Editing a helical minibinder against a Nitrosomonas phage tail protein

The target was a phage tail protein domain-containing protein from Nitrosomonas, possibly just one domain of it.

Target sequence: MKHQELRQLLPEIFRRTDQPGSPLHALLQGMEILSEPAETILQQLPVYFNPYTAPENFLPFLASWVDLDRFFSTAPGPAVTETEFLQLLDSGRLRELIIAATRLSKLRGTTAGLQLFLEIATGIKGFTVDENVLQENNDVIPFHIKISAPKTAQRYQVLIERIVTQEKPVYVTHYLEFSP

Starting binder: SPLELFQEMYRTLEERQRILEQLLANAQRDGDDEAAEMYQAVLNKVNMMMEQMRGFIAEAEREEAQ

All structures and binding outcomes here came from evaluating computer models, and none was measured.

The first design was Pro2Glu/Glu8Ala/Thr12Val. In the starting binder, our initial baseline, Pro2 rested on target Tyr48, Glu8 on Ile41, and Thr12 on Ala26 and Leu27. Due to these edits, the predicted interaction was severely undermined. No reliable pose emerged, and with three contacts altered together, none could be singled out.

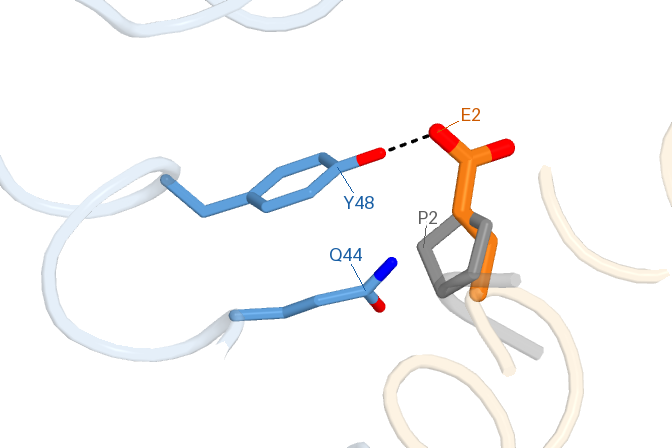
Pro2Glu near target Gln44 and Tyr48, with the old side chain in gray, the new one in orange and target residues in blue. Each close-up shows one of several predicted models, with close polar atoms joined by dashes; the text follows the consensus of the predictions, so the two can differ.

Next came Glu8Gln/Ile19Thr/Leu23Met. Of these three residues in the binder's first helix, only Glu8 steadily touched the target, at Ile41. All told, the variant was predicted to bind far more weakly. Its placement was uncertain, and the old contacts offered little explanation for so large a drop.

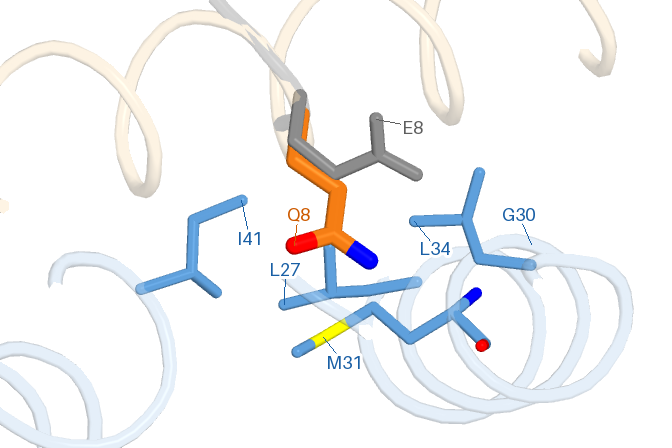
Glu8Gln overlaid on the baseline pose, near target Leu27, Met31, Leu34 and Ile41.

Ser1Asn/Lys45Gln/Phe56Trp reached into the second helix. Binder Ser1 grazed target Gln44, while Lys45 formed salt bridges with Asp67 and Asp69 and a hydrogen bond to the Ser64 backbone. Phe56 lay against Asn57, Phe58 and Phe61. The computed outcome was a greatly destabilized complex, with no dependable pose. Glutamine cannot form salt bridges and tryptophan needs more room, so either could have contributed.

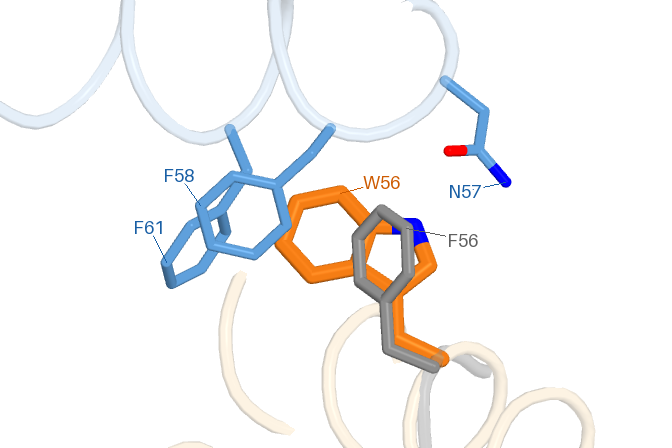
Phe56Trp overlaid on the baseline pose, beside target Asn57, Phe58 and Phe61.

Pro2Glu/Glu8Val changed the binder residues touching target Tyr48 and Ile41. With this pair, the modelled interaction was weakened. Valine would seem a natural neighbor for isoleucine, but there was no trustworthy pose in which to check the fit.

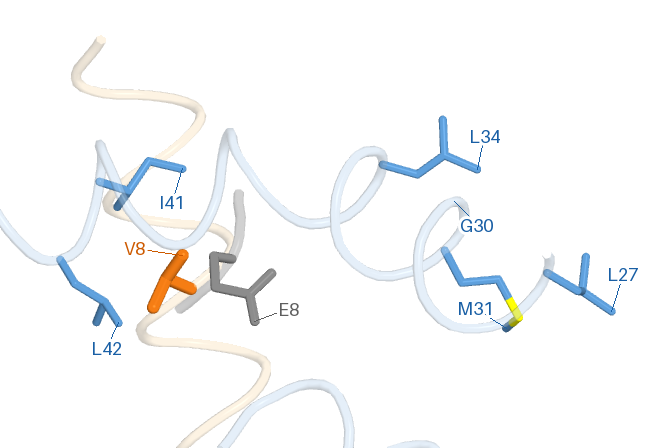
Glu8Val among target Leu27, Met31, Leu34 and Ile41.

Leu5Lys/Lys45Gly replaced a binder leucine nestled against target Gln44, Leu45 and Tyr48, and the lysine paired with Asp67 and Asp69. Overall, this variant was expected to bind much more weakly, and it could not be placed reliably. Plausibly, a charge suited the leucine's largely hydrophobic site poorly, while glycine both removed the salt bridges and loosened the helix.

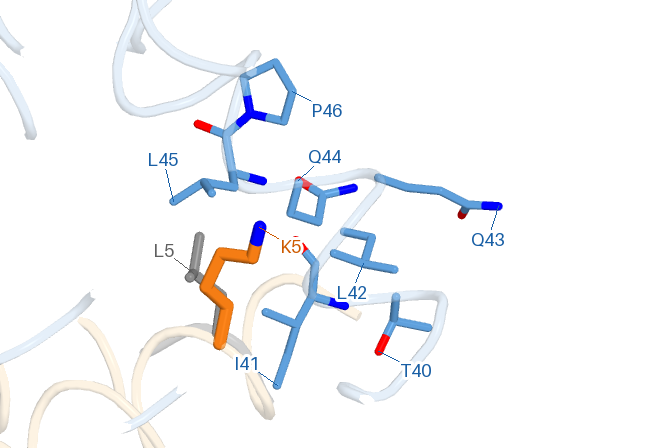
Leu5Lys overlaid on the baseline pose, near target Ile41, Gln44 and Leu45.

In Met9Val/Gln52Tyr, the outgoing methionine had reached target Leu27, Phe49, Phe61 and Trp65, and the glutamine had touched Phe61. The result was a sharply less stable predicted complex, without a clear pose. Short, beta-branched valine may have fitted that hydrophobic cluster badly, or tyrosine may have crowded Phe61.

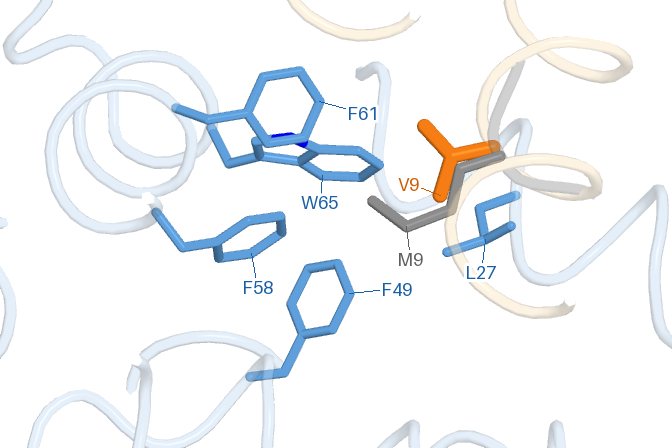
Met9Val overlaid on the baseline pose, facing target Leu27, Phe49, Phe61 and Trp65.

Ser1Asp/Glu4Gln altered the binder's N-terminal end, where Ser1 brushed target Gln44 and Glu4 hydrogen-bonded to Thr40 while leaning on Ile41. These edits badly undermined the computed interaction and left the pose unresolved. Glutamine can still make hydrogen bonds, so the contacts did not readily explain the loss.

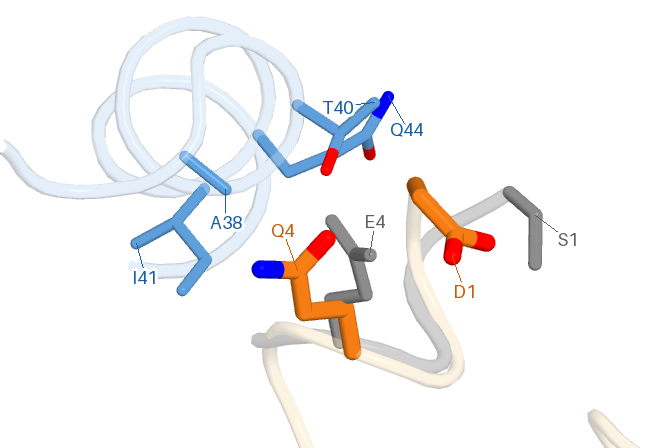
Ser1Asp and Glu4Gln overlaid on the baseline pose, near target Thr40, Ile41 and Gln44.

Glu4Gln/Phe6Met changed the same glutamate along with a binder ring that sat against target Tyr48 and Phe58. Taken together, the variant was predicted to bind far less strongly, with no convincing pose. Lost aromatic packing was one possible cause, although Glu4Gln had already appeared in a poor design.

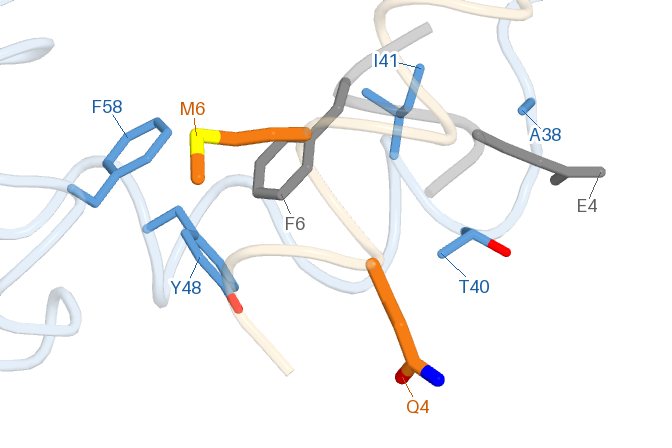
Glu4Gln and Phe6Met with target Thr40, Ile41, Tyr48 and Phe58.

Ile19Thr/Val42Met edited one residue in each binder helix, neither in steady contact with the target. The computed outcome was a more stable complex, and this design became the baseline. The new residues made no steady target contacts either, so the interface did not explain the gain. Methionine favors helices more than valine does, which might have helped the binder's own fold.

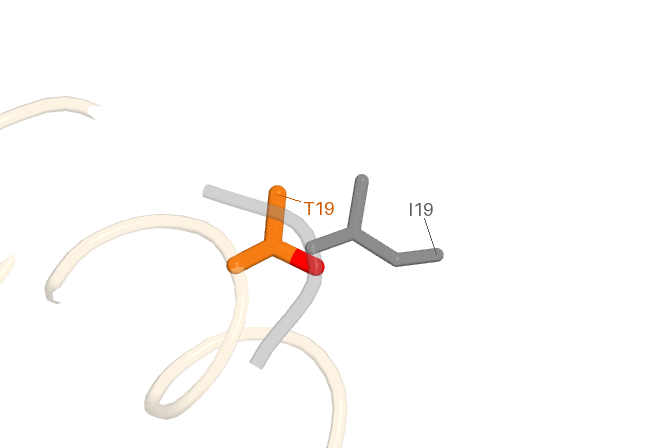
Ile19Thr, with no target residue close enough to be drawn.

On that background came Glu4Phe/Glu8Val. Both binder glutamates touched target Ile41, and Glu4 also hydrogen-bonded to Thr40. Due to these edits, the predicted interaction was undermined, so the baseline stayed. Both new side chains met Ile41, the binder's Ser1 backbone bonded to target Gln44, and binder Arg16 packed against Gly21. The Thr40 hydrogen bond was gone, however, and perhaps nothing here made up for it.

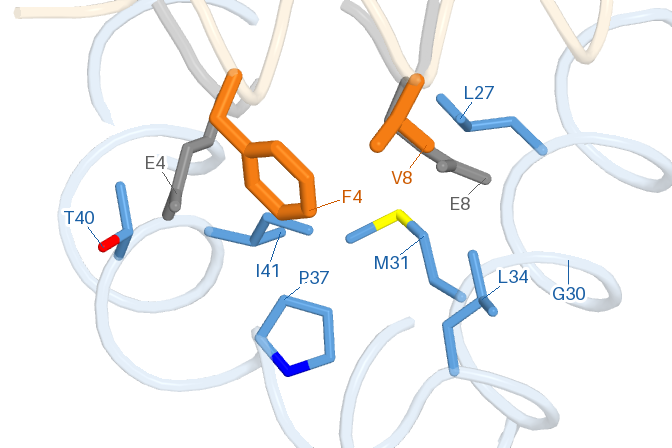
Glu4Phe and Glu8Val near target Leu34, Pro37, Thr40 and Ile41.

Pro2Glu/Glu8Val was then applied to this baseline, where binder Pro2 touched target Gln44 and Tyr48, and Glu8 touched Ile41. In sum, the variant was expected to bind far more weakly and was set aside. As before, the pair gave no reliable pose from which to read a cause.

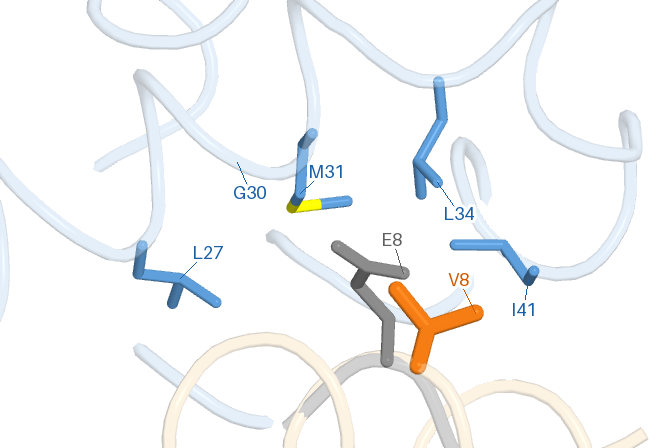
Glu8Val beside target Leu27, Gly30, Met31, Leu34 and Ile41.

Met9Leu/Thr12Val replaced the binder methionine spanning target Leu27, Phe49, Phe61 and Trp65, and the threonine on Ala26 and Leu27. The pair stabilized the modelled complex, and both edits were kept. Leu9 retained only Phe49 and Val12 had no steady partner, while binder Leu13 now reached Phe61. Binder Glu4 lost its contact with Ile41, and Arg16 its hydrogen bond to the Gly21 backbone. These contacts did not account for the gain, though leucine may suit this helix better than the valine tried earlier at position 9.

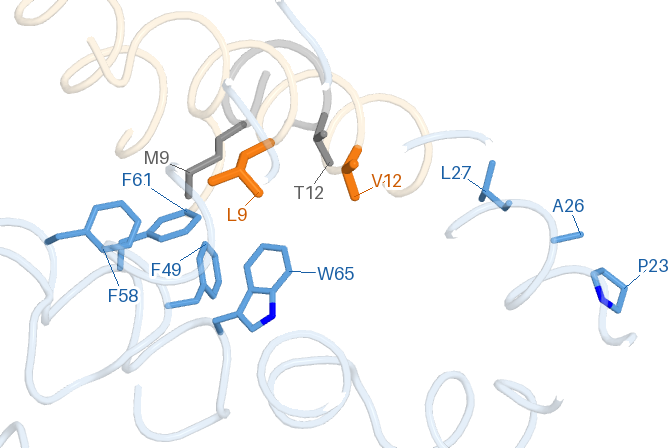
Met9Leu and Thr12Val facing target Ala26, Leu27, Phe49, Phe61 and Trp65.

Met49Thr/Met53Trp changed two binder residues on target Phe61, with Met49 also touching Ser64 and Trp65. Through these edits, the predicted interaction was heavily undermined, and the baseline stood. No credible pose was found. Flexible methionines can mold around aromatic rings, whereas threonine may have been too short or tryptophan too bulky.

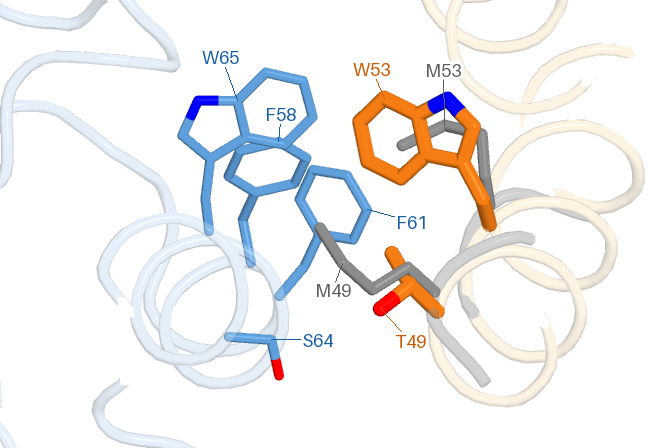
Met49Thr and Met53Trp overlaid on the baseline pose, near target Phe58, Phe61, Ser64 and Trp65.

Glu8Val/Leu20Ala swapped the binder glutamate on target Ile41 and trimmed a leucine with no steady target contact. All told, the variant was predicted to bind more strongly and became the baseline. Val8 touched Ile41, binder Glu4 regained its contact there, and Ala20 had no steady partner. Valine plausibly suited this hydrophobic spot, but its three earlier losses suggested that any benefit depended on Leu20Ala, the edits at positions 9 and 12, or the absence of its earlier companions.

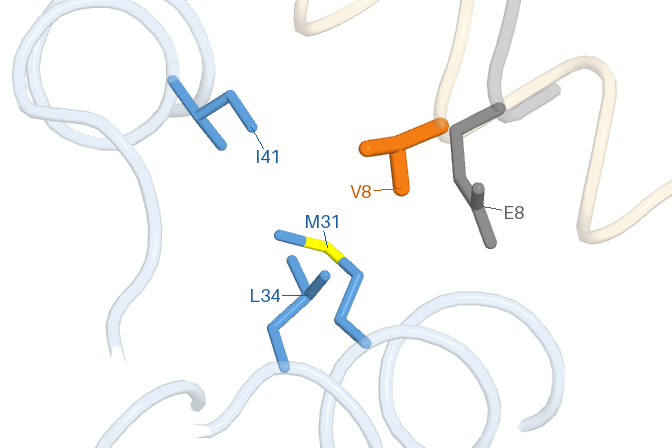
Glu8Val next to target Met31, Leu34 and Ile41.

Then came Pro2Glu/Glu4Phe/Gln52Met. Binder Pro2 lay on target Tyr48, Glu4 bonded to Thr40 and touched Ile41, and Gln52 rested on Phe61. The computed outcome was a more stable complex, and all three edits were carried forward. Glu2 hydrogen-bonded to Tyr48 while still packing against it, Phe4 met Glu36 and Ile41, and Met52 covered Pro60 and Phe61. The pose shifted, bringing binder Arg11 onto target Gly30 and Ile33, and Val12 onto Ala26. Broader packing may have offset the lost Thr40 bond. Pro2Glu and Glu4Phe had previously appeared only in losing designs, so the new background or Gln52Met probably mattered.

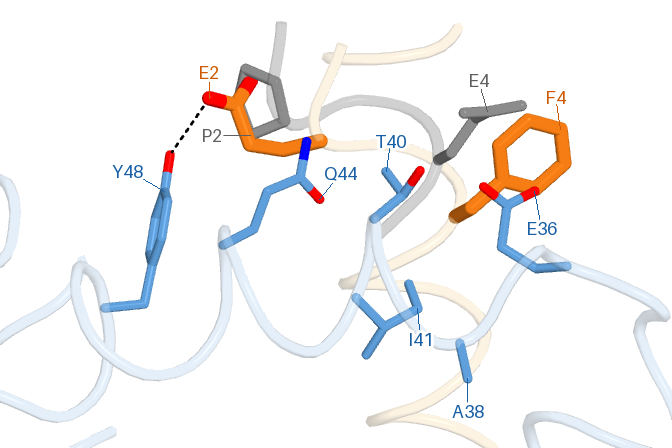
Pro2Glu and Glu4Phe near target Glu36, Thr40, Ile41, Gln44 and Tyr48.

That design was the best overall, with a confidently modelled interface and far stronger predicted binding than the start. It carried Pro2Glu/Glu4Phe/Glu8Val/Met9Leu/Thr12Val/Ile19Thr/Leu20Ala/Val42Met/Gln52Met.

Final binder: SELFLFQVLYRVLEERQRTAEQLLANAQRDGDDEAAEMYQAMLNKVNMMMEMMRGFIAEAEREEAQ

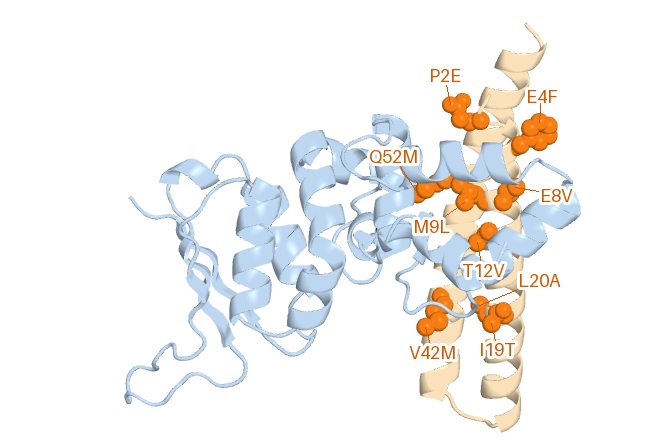
The whole final complex, with the target in pale blue, the binder in pale orange and side chains that differ from the start as orange spheres.

For this target, the predictions favor a largely hydrophobic face spread over two helices. On the binder's first helix, Phe4 and Val8 covered target Ile41, with Val8 also reaching Leu27, Met31 and Leu34. Binder Leu5 and Phe6 sat against Tyr48, Leu9 against Phe49, and Val12 against Ala26 and Leu27. On the second helix, the models favor flexible methionines at 49, 52 and 53 around target Phe61, with Phe56 beside Phe58. Polar anchors completed the face: positively charged binder Lys45 at target Asp67 and Asp69, and hydrogen bonds from Glu2 to Tyr48 and Arg16 to Gln19. Binder Thr19 and Met42, initially without steady contacts, ended up on target Pro20.

The predictions disfavored designs that removed the charge at binder position 45, added one at 5, lost the ring at 6, put glutamine at 4, placed short beta-branched residues at 9 or 49, or put larger aromatics at 52, 53 or 56. No edit was tested alone, so these cautions apply to combinations, and several edits from losing designs later belonged to the best one.